Designing an antibody against an acidic patch of a Roadblock domain

How does an antibody grip a surface where aspartates lie among valines and leucines? Carboxylates give up their water reluctantly and need polar partners in return, while the hydrocarbon beside them is best buried against something nonpolar. That is the problem posed by this site on a Roadblock/LAMTOR2 domain-containing protein from Flavobacterium. Every structure and every shift in binding described here comes from calculation, and none has been checked by experiment.

The target sequence: MDLNQLEKTGLEAALVFDKNGDVVDSLNIENSINIAAMSNVIFTMCKEMLEDMKFNDLKQIVLKTDSGLLVGNKLSDDLFLITTTNDISKLGLLLKVIDNLVLKL

The starting antibody Fv: VH: QVQLQQSGPELEKPGASVKISCKASGYTFTDHAMNWVKQSHGKSLEWIGLIYPNSGYTSYNQKFRGKATLTVDKSSSTAYMDLLSLTSEDSAVYFCARLGGIFRTLDYWGSGTPVTVSS VL: DIELTQSPAIMSASPGEKVTMTCSASSSVSSIHWYQQKSGTSPKRWIYDTSKLDSGVPGRFSGSGSGNSYSLTISSVEAEDDATYYCQQSKSYPYTFGSGTKVEIK

Here is the predicted structure of the unmutated complex.
Amino acid sequence: MDLNQLEKTGLEAALVFDKNGDVVDSLNIENSINIAAMSNVIFTMCKEMLEDMKFNDLKQIVLKTDSGLLVGNKLSDDLFLITTTNDISKLGLLLKVIDNLVLKL
Amino acid sequence: QVQLQQSGPELEKPGASVKISCKASGYTFTDHAMNWVKQSHGKSLEWIGLIYPNSGYTSYNQKFRGKATLTVDKSSSTAYMDLLSLTSEDSAVYFCARLGGIFRTLDYWGSGTPVTVSS
Amino acid sequence: DIELTQSPAIMSASPGEKVTMTCSASSSVSSIHWYQQKSGTSPKRWIYDTSKLDSGVPGRFSGSGSGNSYSLTISSVEAEDDATYYCQQSKSYPYTFGSGTKVEIK
Repeated sequence: MDLNQLEKTGLEAALVFDKNGDVVDSLNIENSINIAAMSNVIFTMCKEMLEDMKFNDLKQIVLKTDSGLLVGNKLSDDLFLITTTNDISKLGLLLKVIDNLVLKL
Repeated sequence: QVQLQQSGPELEKPGASVKISCKASGYTFTDHAMNWVKQSHGKSLEWIGLIYPNSGYTSYNQKFRGKATLTVDKSSSTAYMDLLSLTSEDSAVYFCARLGGIFRTLDYWGSGTPVTVSS
Repeated sequence: DIELTQSPAIMSASPGEKVTMTCSASSSVSSIHWYQQKSGTSPKRWIYDTSKLDSGVPGRFSGSGSGNSYSLTISSVEAEDDATYYCQQSKSYPYTFGSGTKVEIK
């Protein structure tokens, strides 16, 4: 995974984790083990809630704060991506970069 | 320019072990997972597993757990696969293959390492 | 595991003929990748993400499909297309391959 290309796009951090919550790869995330485990729980709970509401499979989670964005993406049945930026206006850029990352890598 | 150079053919006895190498060049080794694929009788391809060099993370096909062990040496840009307790069923050509996207494709393949286990 | 069934196992074609081979998945996948392997060589990525041609792949090749059913088509075969073609899924571990379609050009 070429996560270093994310720095050129203005993204601050990235984390790839598997369906068991284990870290696969990371860029600029200090507490990656705990973040991966928490992110896995979040994806699981969101997936279950959406299934109970009769929505389709979960693809993406967006967490907005006053200081930044966290975007989670399901990449496959086994892999998930978390990306962050400190610029709230970068959601569209972040999604575009993720699409390119998936296509190239 | 991307190249995956594998170690040469192996001829082994049943019960032995073998370590196959795959030296990468032409790209940043830690940016891509390395996959290993078994090709039996010049036909079937079976995914053995992968390793992410930066983290050391591995994922194995359950069929090969206990048979194959994947490791890397980042300083030499080399991936390794150990095959344990060889039997005639392990006779095959083994390929390393780079993950072009961790979710999508095997974009560059090594030259292949034939392993023959005499019976 | 997601099983991929390729058909036919072997086909013969004369130069200029159109050929189509199929890859059927045991459960829905989002895309299929194709590899070309010539006798005595390593596989090469050929078509990825169902329909995208790898660099250097001739335009006579195309890929299509969705869900469980995918195909590779060569619009007008040439002698250099003599090879075995494998499909592969990357939706779920373990990654799996089809058993291959061998194309023989007479």

Residues are numbered sequentially along each chain, without an antibody numbering scheme. H: marks the heavy chain, L: the light chain, and residues with no prefix belong to the target. Each candidate is compared with the parent sequence, the best design up to that point.

In the starting model, CDR-H1 meets the target's N-terminus, and CDR-H2 lies along Asp18, Val24 and Asp25. CDR-H3 reaches Met1, Leu75 and the terminal Leu105, while CDR-L3 faces the loop carrying Asp77 and Asp78.

1. What happens with H:F103Q/L:S92D, which makes both CDR-H3 and CDR-L3 more polar? Predicted affinity falls steeply, and no reliable complex emerges. In the parent sequence H:Phe103 only grazes Leu105, while L:Ser92 hydrogen-bonds to Asp77 and rests against it. An aspartate there would plausibly repel Asp77, and glutamine is a poor partner for leucine, but we cannot divide the blame. Both replacements are dropped.

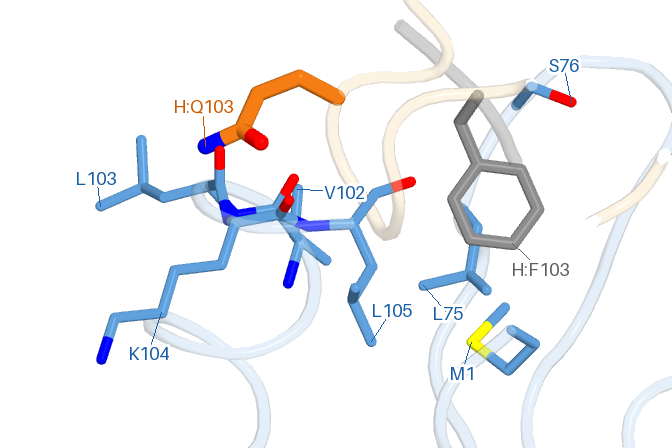
H:F103Q laid onto the parent's pose near Leu75 and Leu105, with the old side chain gray, the new one orange and target residues blue. Here and below, any dashes link polar atoms that lie close in one sampled model; only those that persist from model to model count as bonds in the text.

2. Suppose CDR-H3 gains a ring in one place and a glycine in another, as in H:G100Y/H:T105G? The calculation favors this strongly, and both replacements enter the parent sequence. The contacts at these positions do not explain it: H:Gly100 only brushed Leu105, and H:Tyr100 has no lasting contact with the target, nor does either residue at H:105. Moving a glycine may let the loop take a more suitable shape. In keeping with that idea, H:Phe103 now lies against Val102, Leu103 and Leu105.

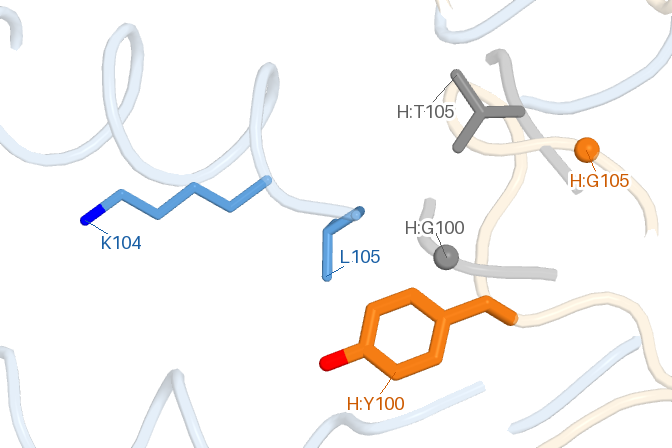
H:G100Y/H:T105G, shown with Lys104 and Leu105.

3. How does H:R104D/L:Y93N fare, with a charge reversed in CDR-H3 and a ring removed from CDR-L3? It is heavily disfavored by the calculation, which cannot place the antibody with confidence. H:Arg104 had only a glancing contact with Lys104, so an aspartate had little existing repulsion to relieve, and it adds negative charge near an acidic site. L:Tyr93 lay against Asp78 and hydrogen-bonded to it through its backbone. Asparagine could keep that bond but offers much less surface, so either replacement may be responsible.

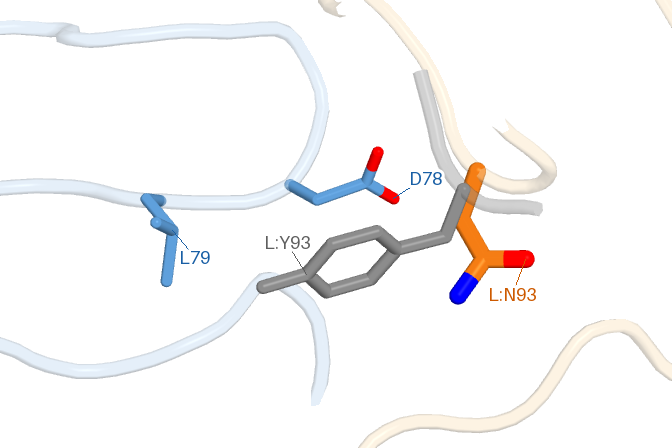
L:Y93N, shown with Asp78 and Leu79.

4. Can smaller polar residues stand in for tyrosines in CDR-H2 and CDR-L3, as in H:Y57N/L:Y93E? Predicted affinity drops sharply, and the binding mode becomes uncertain. H:Tyr57 does double duty, hydrogen-bonding to Asp18 while its ring covers Asp18 and Val24. Asparagine probably lacks the reach and breadth to do both. Glutamate at L:93, meanwhile, would bring a negative charge up to Asp78.

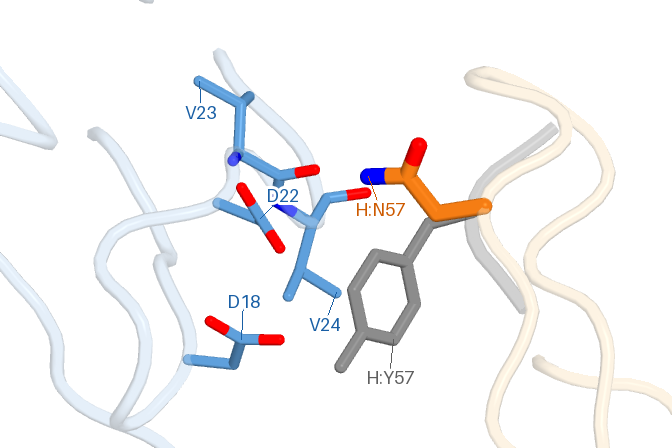
H:Y57N laid onto the parent's pose, with Asp18, Asp22, Val23 and Val24.

5. What about H:D31N/H:Y57L, an amide in CDR-H1 with an aliphatic side chain in CDR-H2? Again the predicted loss is large, with no trustworthy pose to inspect. H:Asp31 makes backbone hydrogen bonds with Met1 and Asp2 but holds its charge close to that of Asp2, so neutralizing it looks chemically harmless. Leucine could cover Val24 but cannot hydrogen-bond to Asp18. That makes H:57 the likelier culprit, though this pair cannot prove it.

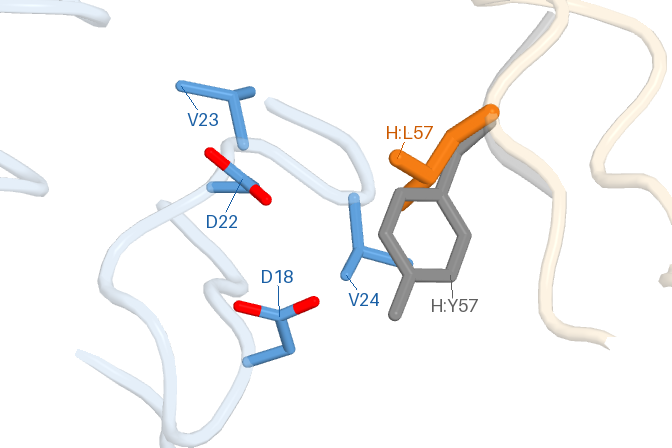
H:Y57L superposed on the parent's pose near Asp18 and Val24.

6. Does H:Y57Q/L:S92T, with a longer amide and a branched alcohol, suit the site? The calculation disfavors it by a wide margin and settles on no dependable arrangement. Glutamine can donate a hydrogen bond, as H:Tyr57 does to Asp18, but it is flexible and has no aromatic face for Val24. Threonine keeps the hydroxyl that L:Ser92 offers Asp77, although its methyl could crowd the contact. Keeping a hydrogen-bonding group at each position is apparently not enough.

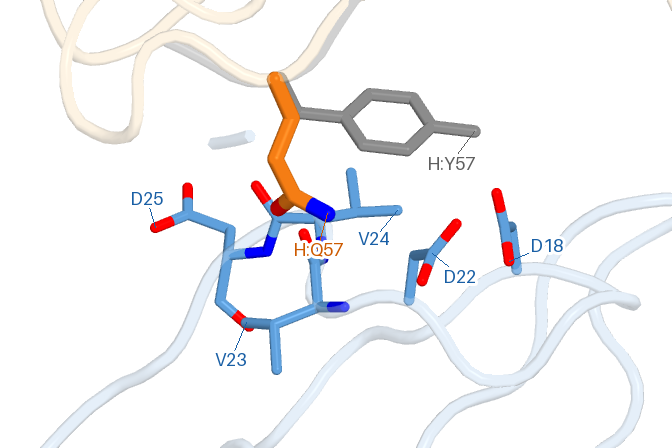
H:Y57Q placed on the parent's pose among Asp18, Val24 and Asp25.

7. What of H:Y57R/L:Y93F, which adds a positive charge and removes a hydroxyl from a light-chain ring? Predicted affinity falls a long way, and the model of the complex is unreliable. Arginine might in principle pair with Asp18, and phenylalanine keeps the ring that L:Tyr93 sets against Asp78. Perhaps arginine cannot reproduce the way tyrosine fits over both Asp18 and Val24, or perhaps the light-chain hydroxyl matters. The parent sequence stays as it is.

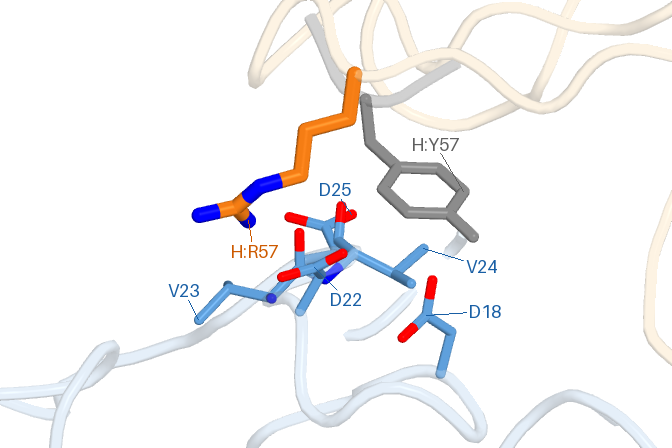
H:Y57R laid onto the parent's pose near Asp18, Asp22 and Val24.

8. Now consider H:D31N/H:F103Y: what do these modest changes to CDR-H1 and CDR-H3 do? Predicted affinity rises, and both are carried forward. H:Asn31 keeps the backbone hydrogen bonds with Met1 and Asp2 and still lies against Asp2, now without the like charge. H:Tyr103 retains Val102 and Leu103, exchanges Leu105 for Leu75, and hydrogen-bonds to the Leu75 backbone. Either could supply the gain. We do learn that H:Asn31 is tolerated, which strengthens the suspicion of H:Leu57 in candidate 5.

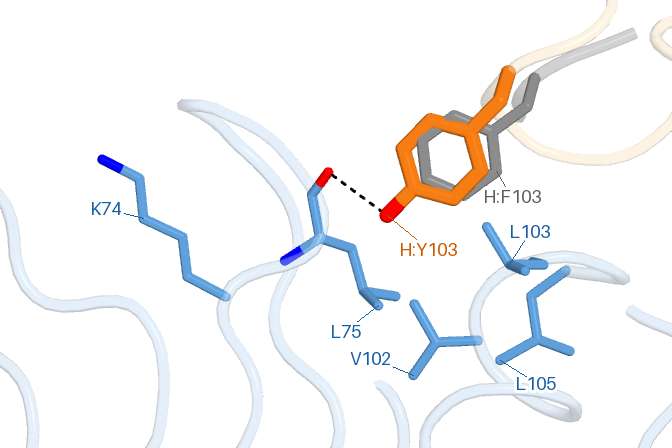
H:F103Y, shown with Leu75, Val102, Leu103 and Leu105.

9. What follows from H:N31E/L:S90V, a longer acid in CDR-H1 and a valine in CDR-L3? This candidate is disfavored by the calculation and set aside. H:Glu31 forms a salt bridge with Lys104, but it gives up the backbone hydrogen bonds to Met1 and Asp2 and brings negative charge back beside Asp2. L:Val90 just skims Ser76, where the serine had no steady contact. Elsewhere H:Tyr100 gains contact with Lys104, while H:Ile102 leaves Met1 and Leu79, and H:Tyr103 no longer rests on Leu75. The salt bridge seems not to repay these losses.

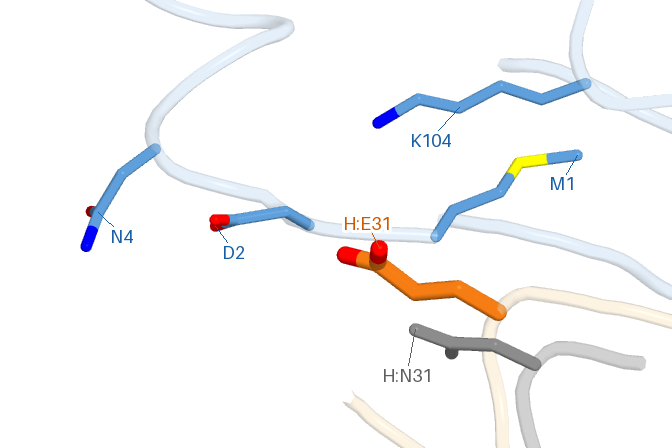
H:N31E, shown with Met1, Asp2, Asn4 and Lys104.

10. How does the current parent sequence respond to H:Y57R/H:Y103F? Its predicted affinity falls greatly, and no convincing pose remains. Phenylalanine cannot make the hydrogen bond of H:Tyr103 to the Leu75 backbone, yet earlier parents docked well with it. Suspicion therefore rests on arginine, which displaces the tyrosine from Asp18 and Val24 and has now fared badly with different partner replacements.

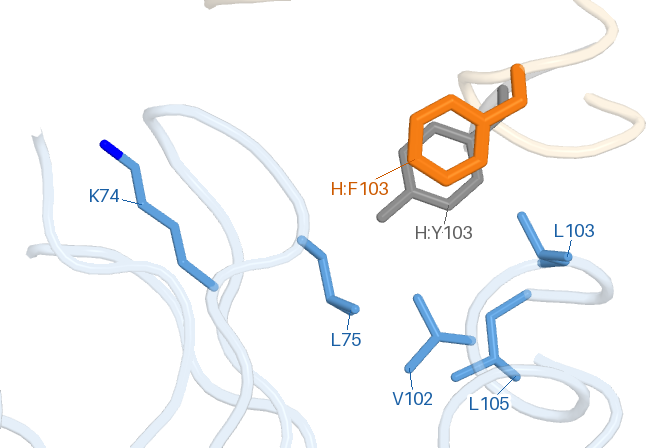
H:Y103F superposed on the parent's pose near Leu75, Val102 and Leu105.

11. Can CDR-H2 take the aliphatic pair H:Y52V/H:S55M? The calculation is strongly against it and leaves the antibody's position unresolved. H:Tyr52 lies against Met1 and Val24, which a short valine would struggle to span. H:Ser55 hydrogen-bonds to the backbone of Val24, and methionine has no hydroxyl to offer that exposed edge of the strand. Both losses are plausible causes.

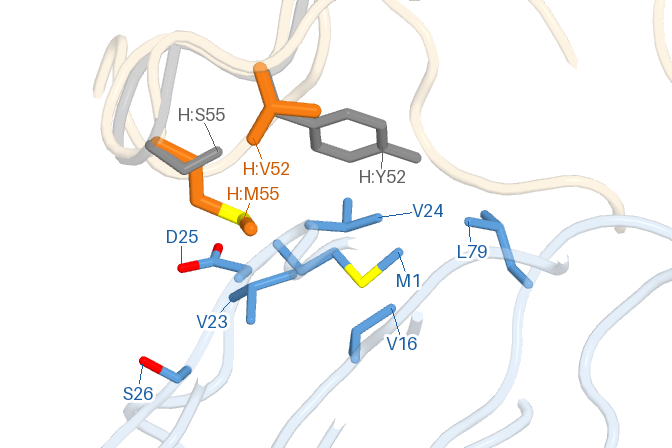
H:Y52V/H:S55M laid onto the parent's pose, with Met1, Val24 and Asp25.

12. What if H:N31D/H:Y57V restores the original aspartate and puts a small branched residue in CDR-H2? Predicted affinity falls, although a pose survives. H:Asp31 keeps its backbone bond with Met1, loses the one with Asp2, and again sets like charges together. H:Val57 still touches Val24 but abandons Asp18, and new packing of H:Tyr52 on Leu79 and H:Ser55 on Val24 does not make up the difference. The bond to Asp18 is thus dispensable for docking here, though it may contribute to predicted affinity. The contacts do not show why this candidate holds a pose when the others altered at H:57 do not.

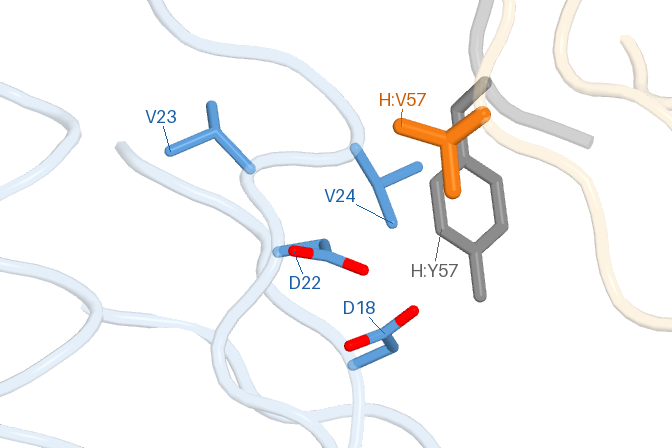
H:Y57V, shown with Asp18, Asp22, Val23 and Val24.

13. How do the basic replacements H:Y52R/H:R104K fare in CDR-H2 and CDR-H3? They are disfavored by the calculation, so neither is kept. H:Arg52 stays against Val24 but loses Met1, and it forms no salt bridge. H:Lys104 makes no persistent contact, where arginine lightly touched Leu103, and H:Ile102 comes away from Met1 and Leu79. A reasonable inference is that an unpaired charge sits less comfortably than a ring on these nonpolar residues.

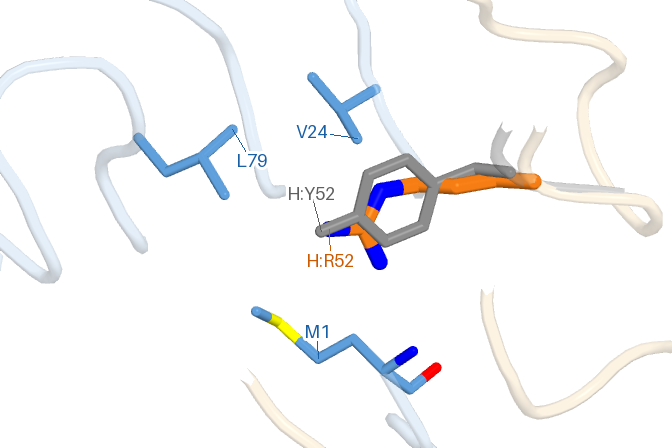
H:Y52R, shown with Met1, Val24 and Leu79.

14. What happens when L:K91E/L:S92R rearranges the charges along CDR-L3? There is a large fall in predicted affinity, and no credible complex is found. L:Lys91 lay against Asp77 and shared a backbone hydrogen bond with it, while L:Ser92 bonded to the same residue. Glutamate would probably be repelled by this acidic loop. Arginine has a complementary charge but may be too bulky for the serine's place.

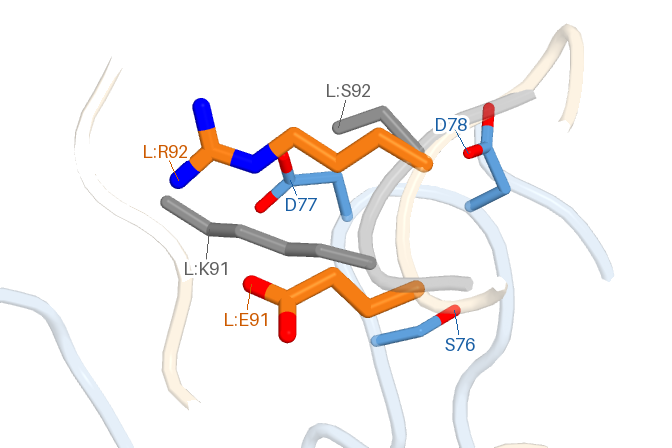
L:K91E/L:S92R placed on the parent's pose beside Ser76, Asp77 and Asp78.

15. What comes of H:Y103F/L:S90V, which combines replacements seen before in other company? Predicted affinity rises, and this becomes the parent sequence. H:Phe103 gives up the hydrogen bond to Leu75 and the contacts with Val102 and Leu103. It now nestles among Leu75, Ser76, Leu79 and Leu105, with a backbone hydrogen bond to Leu105. H:Arg104 also rests on Leu105 and bonds to the Lys104 backbone, and H:Tyr57 gains Asp22, while H:Tyr52 leaves Met1 and H:Ile102 leaves Leu75 and Leu79. A plain ring may suit this leucine cluster better. L:Val90, like the serine before it, has no steady target contact, but it could act indirectly, so the credit belongs to the pair.

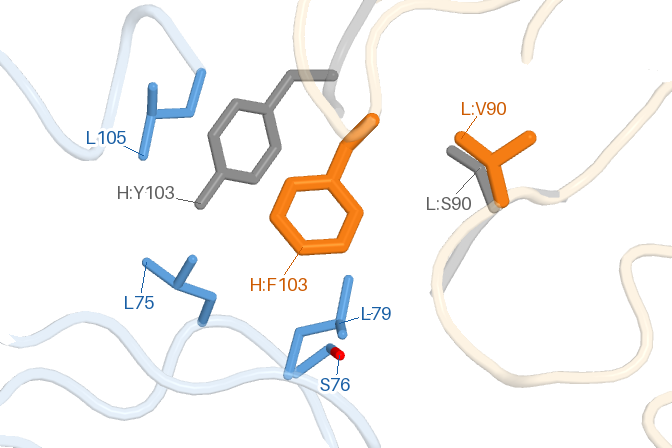
H:Y103F/L:S90V with the old binder laid onto the new pose, alongside Leu75, Ser76, Leu79 and Leu105.

The best design overall is candidate 15, which carries H:D31N/H:G100Y/H:T105G/L:S90V and has the original phenylalanine back at H:103. Its predicted affinity is far above that of the start, and its interface is modelled with confidence.

Its sequence: VH: QVQLQQSGPELEKPGASVKISCKASGYTFTNHAMNWVKQSHGKSLEWIGLIYPNSGYTSYNQKFRGKATLTVDKSSSTAYMDLLSLTSEDSAVYFCARLYGIFRGLDYWGSGTPVTVSS VL: DIELTQSPAIMSASPGEKVTMTCSASSSVSSIHWYQQKSGTSPKRWIYDTSKLDSGVPGRFSGSGSGNSYSLTISSVEAEDDATYYCQQVKSYPYTFGSGTKVEIK

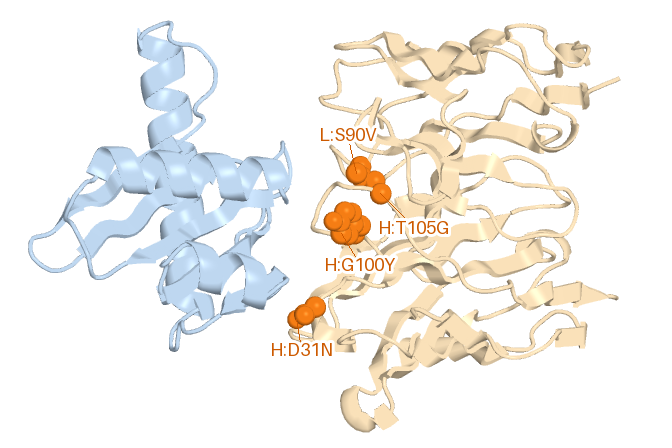
The final complex, with the target pale blue, the binder pale orange and side chains that differ from the start as orange spheres.

So what does this target want from a binder? Because replacements came in pairs, the preferences at single positions are inferences. Along the strand around Val24, the predictions favor tyrosine at H:57 to engage both Asp18 and Val24, an aromatic ring at H:52, and small polar side chains, H:Asn54 and H:Ser55, for Asp25 and the Val24 backbone. Beside Asp2 they favor a neutral amide at H:31.

In CDR-H3 they favor H:Ile102 and H:Arg104 against Leu105, with H:Phe103 in the leucine cluster. H:Tyr100 and H:Gly105 brought the largest predicted gain, possibly through loop shape. In CDR-L3 they favor keeping L:Lys91, which ends up against Ser76, and L:Tyr93 against Asp78, with a small serine between them and valine acceptable at L:90.

The predictions argue against placing carboxylates next to Asp2, Asp77 or Asp78, against giving up the interface tyrosines of CDR-H2 and CDR-L3, and against assuming that an added arginine will help simply because the surface is acidic.